Mutating a nanobody against a Cytophagales Nudix hydrolase domain-containing protein

Our target is a Nudix hydrolase domain-containing protein from Cytophagales.

Target sequence: MPSSNASVSDPLLQAYAGIARVRVCGLLVQDGTLLLTAHRGLLPRQLSFWSPPGGGWQFGETLQQCLAREFEEETGLAVTVGRFLHLHEFKGPGLQALELFFEVQPTQAGSTPRLGHDPEHGPEAQLLTELAFLTPRQLGQLLPTQVHPVLRDIISTDDVFIPQVRFQ

Starting nanobody: QVQLVQSGGGLVQAGGSLRLSCAASVRNFVINSMGWYRQAPGKQRELVADIVSETLGDYADSGKGRFTISRDNAKNTVYLQMNRLKPEDTAVYYCHARLAGGSREDAWGQGTQVTVSS

In silico complex, binder last:
């Protein structure tokens, strides 16, 4: 998965260089749309990358705890974690991860999301720039390099509930 | 609470251009989409254009190729550039916003008249 925000000076790339990670991501479907985050590139004209909210698994927490924590940090939503759906191997420039995707739902119906921030960066260096519910048609307007592979070629949000395993 | 304040509009000759603006005043909410609807006398309100993010615009057939929607997320402002206007574009134009989360929470602007004379 390409990261349009990757650069030689990217602090996240420096922090994770040479370290394989486990990442946990949540698929929240509402009324035929998916809640997704966008991360920007650091260079001018680098396109944003859209993906499900999530983050790196930390020592001392379960996968479910990790997903709830990361989802709330990025979206402001407290979520319950449901079924496991997808296993993806990700390998990109300087980043390597095994990604686990779970269905999630807001703990409280009608909760209002908010755009979070990357706790490792100040306001001018924030890579998380957008939070939105997107339809499959809107995802289809993006270049393949702008969309996480788990979301490519879906025609309905129901497609994300067909379990998949993808290795490089 | 979301308030939408529209500007732009007015009278223009056929073939001319107008730019509509709409600024949203929000606290503690994410605006998922912003857009424009219009209503001509005796007709139902219809979508003109809608946009999610700064780049994911969608257009009704009536304005496709002539109208361009854009959005500045930092200012919570949406714009509609209308070129090559025709008398049938005459209508009251309403700014619209949909908040994230409660999928049925919509906000509407006060409306602005666009009149295209032949």
């Amino acid at each position: 998965m390409p990261s349009s925000n990757a650069s030689v000076s990217d602090p996240l790339l420096q922090a994770y260089a040479g370290i394989a990670r486990v990442r946990v991501c949540g698929l929240l479907v509402q009324d035929g749309t998916l809640l997704l985050t966008a991360h920007r590139g650091l260079l001018p004209r680098q396109l944003s990358f859209w993906s499900p909210p999530g983050g790196g698994w930390q020592f001392g927490e379960t996968l479910q705890q990790c997903l709830a924590r990361e989802f709330e940090e990025e979206t402001g939503l407290a979520v319950t974690v449901g079924r496991f759906l997808h296993l993806h191997e990700f390998k990109g420039p300087g980043l390597q991860a095994l990604e686990l995707f779970f269905e999630v739902q807001p703990t409280q119906a009608g909760s209002t999301p908010r755009l979070g921030h990357d706790p490792e960066h100040g306001p001018e260096a924030q890579l998380l720039t957008e939070l939105a519910f997107l339809t499959p048609r809107q995802l289809g307007q993006l270049l393949p390099t702008q969309v996480h592979p788990v979301l490519r070629d879906i025609i309905s949000t129901d497609d994300v509930f067909i379990p998949q395993v993808r290795f490089q | 609470q979301v308030q939408l304040v529209q500007s732009g509009g007015g009278l223009v000759q056929a073939g001319g251009s107008l730019r509509l603006s709409c600024a949203a005043s929000v606290r503690n909410f994410v605006i998922n989409s912003m857009g424009w609807y219009r209503q001509a006398p005796g007709k139902q309100r219809e979508l003109v254009a809608d946009i999610v993010s700064e780049t994911l615009g969608d257009y009704a057939d009536s304005g496709k190729g002539r109208f361009t929607i854009s959005r500045d997320n930092a200012k919570n402002t949406v714009y509609l550039q209308m070129n090559r206007l025709k008398p049938e574009d005459t209508a009251v134009y309403y700014c619209h916003a949909r908040l994230a989360g409660g999928s049925r929470e919509d906000a509407w602007g006060q409306g602005t008249q666009v009149t295209v004379s032949s």

Every structure and binding effect we discuss is a computed prediction, and none is measured.

1. Following S53K and A100I in the binder, the predicted complex is far less stable. In the parent sequence, our best design at any given point, CDR2's S53 hydrogen-bonds to target E130, while CDR3's A100 rests against target P113 and F133. The mutant cannot be placed reliably. Crowding by the larger side chains is plausible, but we cannot separate their effects.

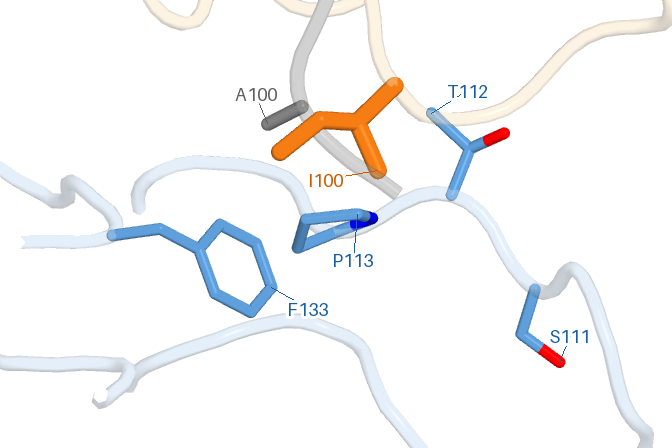
A100I overlaid on the parent's pose, with the old side chain gray, the new one orange, and target residues, including P113 and F133, blue. Each close-up shows one of several predicted models, with close polar atoms joined by dashes; the text goes by what most predictions agree on, which may be fewer bonds.

2. With V30D, L56I and G101T in place, the binder is predicted to underperform the parent sequence. CDR1's V30 lies against target R114, which D30 only grazes despite its complementary charge. Binder I56 keeps target L134 and L142 as partners, and T101 makes little contact. Elsewhere, binder F29 and A100 lose their packing, suggesting a disturbance across CDR1 and CDR3.

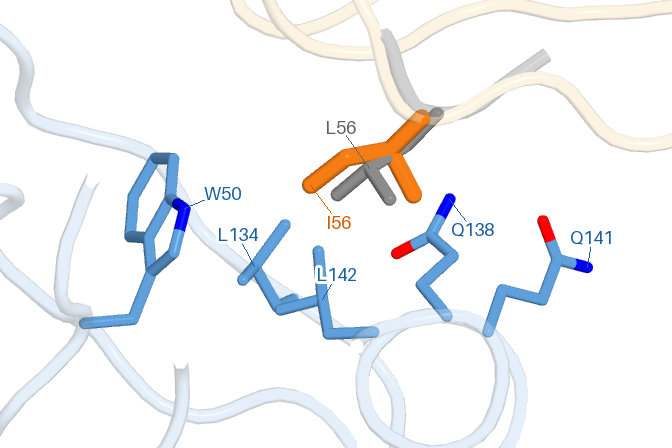
L56I among target W50, L134, Q138, Q141 and L142.

3. Predicted affinity following N32Y and G101Q decreases sharply relative to the parent sequence. Binder N32, in CDR1, meets target F133 and hydrogen-bonds to its backbone, while G101 merely skims the surface. No dependable arrangement emerges for the mutant, perhaps because tyrosine cannot reproduce that short polar link.

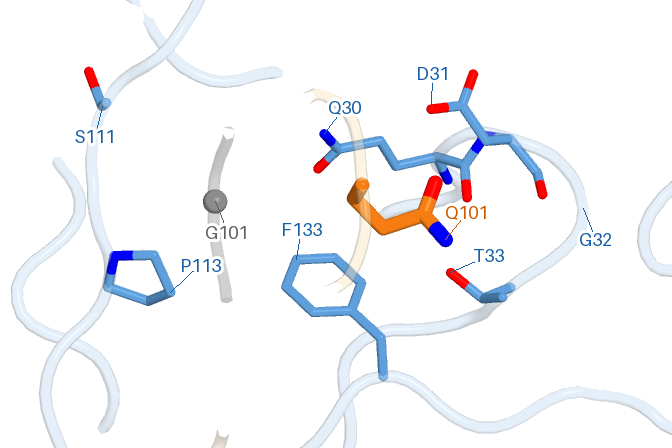
G101Q overlaid on the parent's pose, near target Q30, S111 and F133.

4. Here L56N and S103L greatly lower predicted binding. Binder L56 nestles against target L134, Q141 and L142, whereas S103, in CDR3, has no lasting partner. The mutant's placement is uncertain, but a polar amide seems a poor substitute beside two leucines.

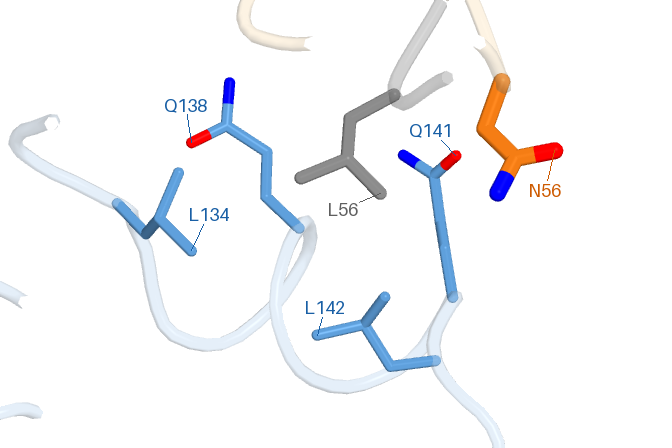
L56N overlaid on the parent's pose, near target L134 and L142.

5. For the V30I and N32D mutant, modelled binding deteriorates severely. Both CDR1 positions contact the target in the parent, at R114 and F133 respectively, and the mutant has no trustworthy docking position. Aspartate resembles asparagine in shape, but adds charge and lacks its side-chain hydrogen-bond donor, which may matter at the target's backbone.

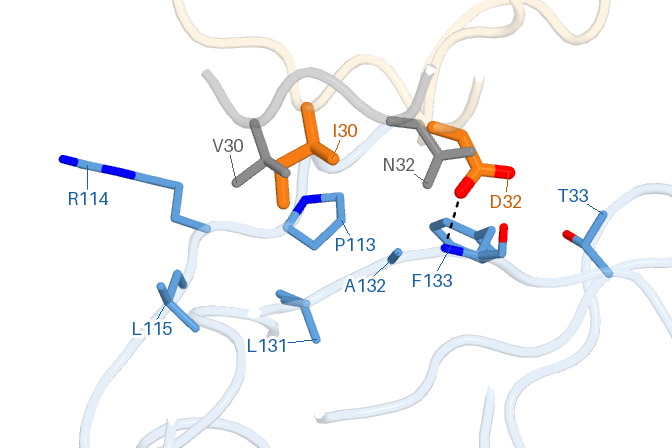
V30I and N32D near target R114, A132 and F133.

6. Following G57R and G101A, the modelled complex is much less stable. Both new side chains remain peripheral, with CDR2's R57 just brushing target Q141. Yet binder S53 and N73 lose their hydrogen bonds to target E130, and binder F29 leaves target T112. The local contacts do not explain these distant losses.

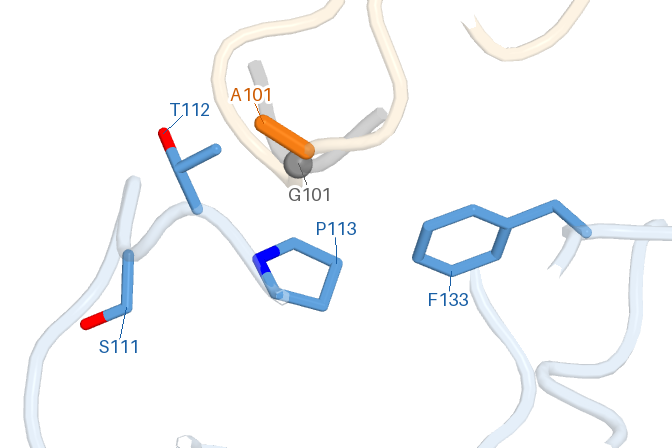
G101A beside target S111, T112, P113 and F133.

7. With G101T and G102L in place, the binder is expected to outperform the parent sequence. Where G102 hardly reaches the target, L102 settles against target P106, A109 and S111, and its backbone hydrogen-bonds to target Q30. Binder N32 gains target A132, though binder A100 loses target P113. Since T101 makes only glancing contact, leucine covering a largely nonpolar patch is the likelier explanation, although it is not tested alone. We carry both mutations forward.

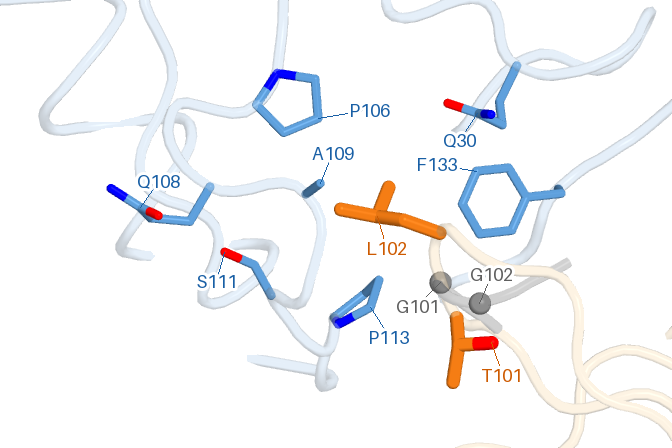
G102L and G101T near target Q30, P106, A109 and S111.

8. Computed affinity following V30S and A100L increases over the new parent sequence. Binder S30 gives up the contact with target R114, but L100 reaches target P113 and L131 as well as F133, and binder L102 adds target L77 and P113. Fuller hydrophobic packing by CDR3 appears to outweigh the lost CDR1 contact. Both mutations stay.

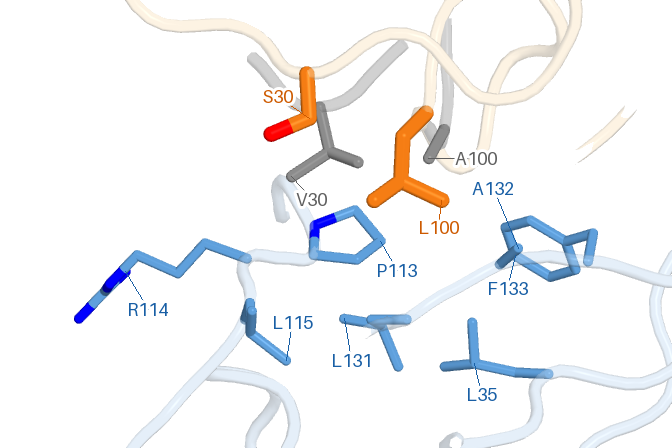
A100L and V30S near target P113, R114, L131 and F133.

9. Here S53K, G57Q and L100W lower expected binding drastically, leaving no reliable bound structure. Binder G57 is marginal in the parent, but S53 bonds to target E130 and L100 fits against target P113, L131 and F133. Tryptophan may be too large, although S53K, shared with mutant 1, is also suspect.

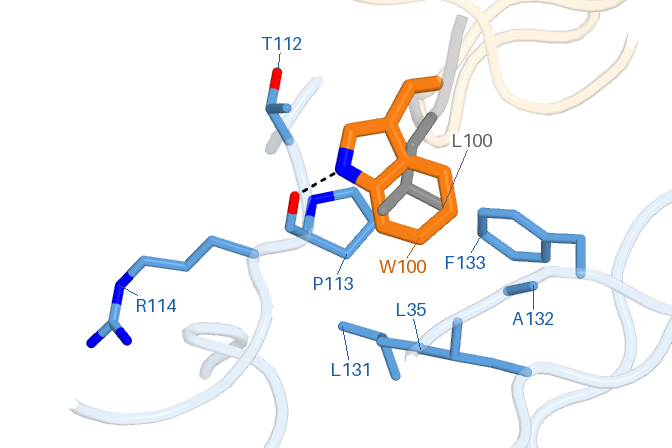
L100W among target L35, P113, L131 and F133.

10. For the V52F, L56S and L100F mutant, predicted binding deteriorates steeply. In the parent, CDR2's V52 and L56 both lean on target L134. The mutant's geometry is unresolved, so we can only infer that serine removes useful nonpolar surface or that the rings overfill their sites.

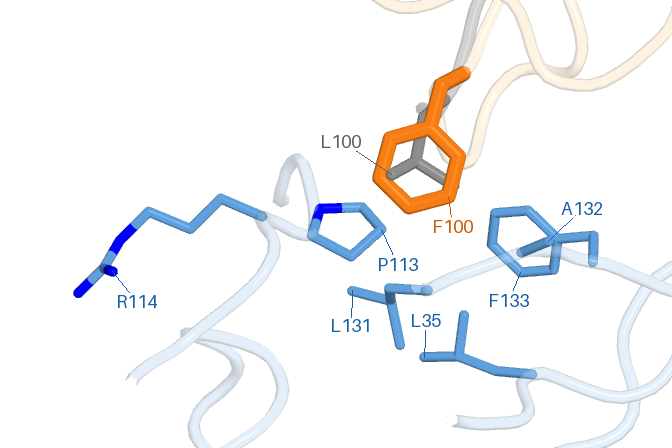
L100F beside target P113, L131 and F133.

11. Following L56I, G57T and D106E, the computed complex is more stable. Binder I56 retains target L134 and L142 and adds W50, Q138 and Q141, so its branched shape may fit better. Binder T57 only brushes the target, E106 has no steady partner, and L102 loses target S111. We keep all three mutations. L56I and G101T have now each appeared in an improvement, which casts suspicion on V30D in mutant 2, though the backgrounds differ.

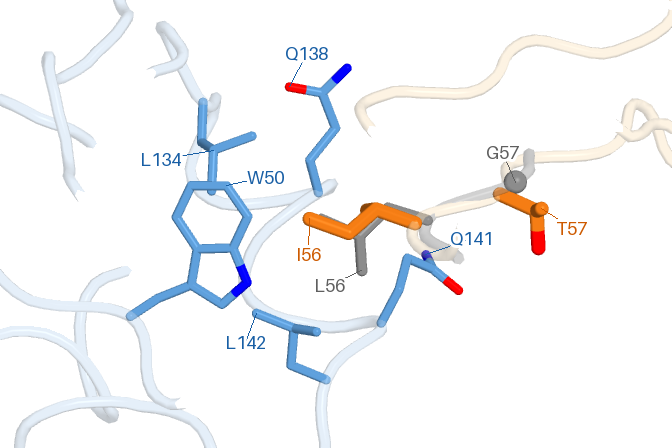
L56I and G57T near target W50, L134, Q141 and L142.

12. With D58E, L102Q and R104I in place, the modelled binder underperforms the parent sequence. CDR2's E58 preserves the salt bridge to target R137 but loses the packing against it, and position 104 stays peripheral. Binder Q102 gains hydrogen bonds to target Q108 and S111 while losing P113. Those bonds may not repay the cost of stripping water from an amide.

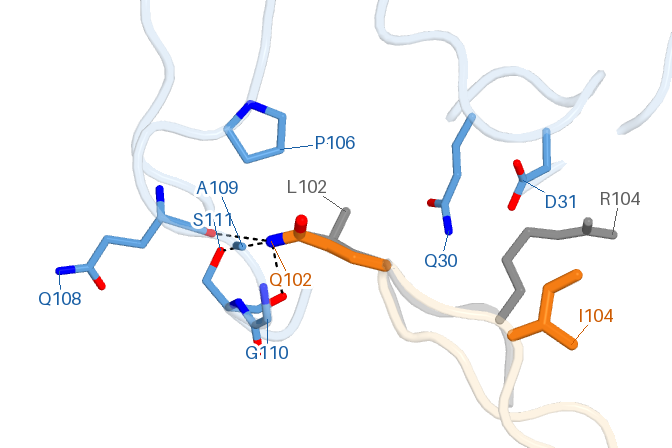
L102Q and R104I near target Q30, D31, Q108 and S111.

13. Predicted affinity following V52P and D58E decreases against the parent sequence. Binder position 52 trades target L134 for Q138, while E58 keeps the salt bridge and adds hydrogen bonds to target Q138 and Q141. Target E130 loses its bond to binder S53 and meets the backbone of binder E54 instead, bringing like charges together. Proline may be reshaping CDR2 unfavorably.

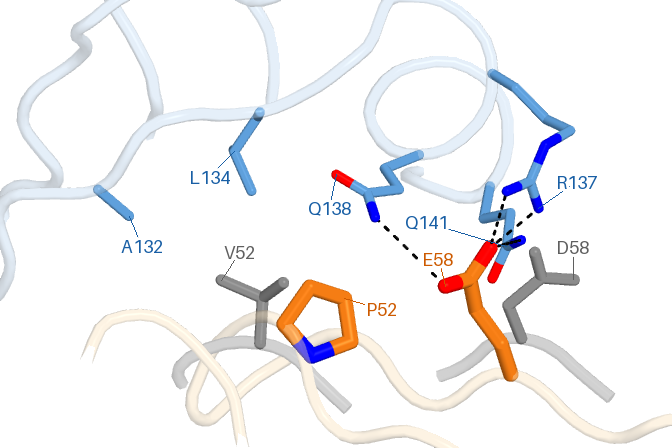
D58E and V52P near target L134, R137, Q138 and Q141.

14. Here S53R and L102P lower computed binding substantially, even though binder R53 forms a salt bridge with target E130. Binder P102 loses the leucine's contacts with target P106 and A109, and the hydrogen bond to target Q30. Proline's short reach and missing backbone NH could account for that.

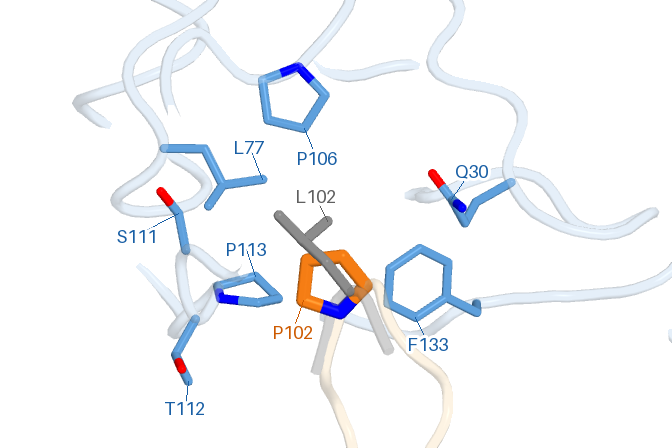
L102P near target Q30, P106, S111 and P113.

15. For the I56Q and L102V mutant, binding is expected to deteriorate greatly. Binder Q56 retains only target L142 from the isoleucine's broad footprint. V102 still finds nonpolar partners, but its backbone bond moves from target Q30 to S111, and binder S53 releases target E130. A loosened CDR2 is a reasonable explanation.

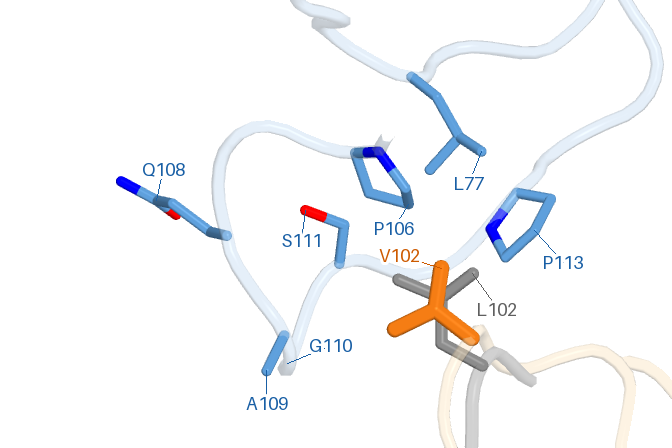
L102V among target L77, P106, A109 and S111.

16. Following N32I, V52D and L100Y, the predicted complex is far less stable, with no convincing placement. Any of them could be responsible: isoleucine's side chain cannot bond to the backbone of target F133, aspartate brings charge toward target L134, and tyrosine may crowd the site around target P113.

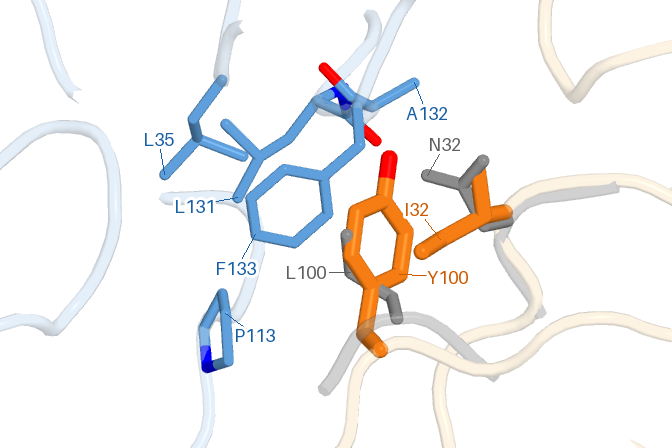
L100Y and N32I overlaid on the parent's pose, near target P113, L131 and F133.

Our best design is therefore mutant 11, carrying V30S, L56I, G57T, A100L, G101T, G102L and D106E. It is predicted to bind far better than the starting nanobody, and its interface is modelled with confidence.

Final sequence: QVQLVQSGGGLVQAGGSLRLSCAASVRNFSINSMGWYRQAPGKQRELVADIVSETITDYADSGKGRFTISRDNAKNTVYLQMNRLKPEDTAVYYCHARLLTLSREEAWGQGTQVTVSS

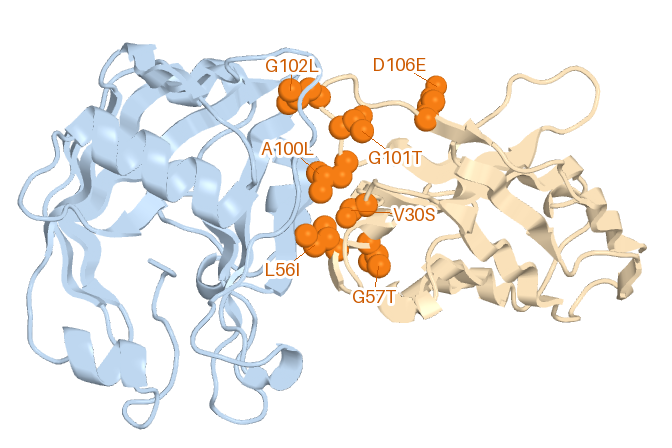
The final complex, with the target pale blue, the binder pale orange and side chains that differ from the start as orange spheres.

So what does this target want? Our mutations always come in groups, so preferences at single positions are inferences. The predictions favor medium-sized aliphatic side chains on the binder: L100 against target P113, L131 and F133; L102 against target P106, A109 and P113, with its backbone bonded to target Q30; and V52 and I56 around target L134. Alongside these, they favor short polar residues: binder N32 at the backbone of target F133, binder S53 at target E130, and binder D58 at target R137.

On the binder, the predictions argue against aromatic rings at 100, polar side chains at 56, long basic ones at 53, and replacing N32, V52 or L102. They also caution against giving up nonpolar packing for an extra hydrogen bond or salt bridge.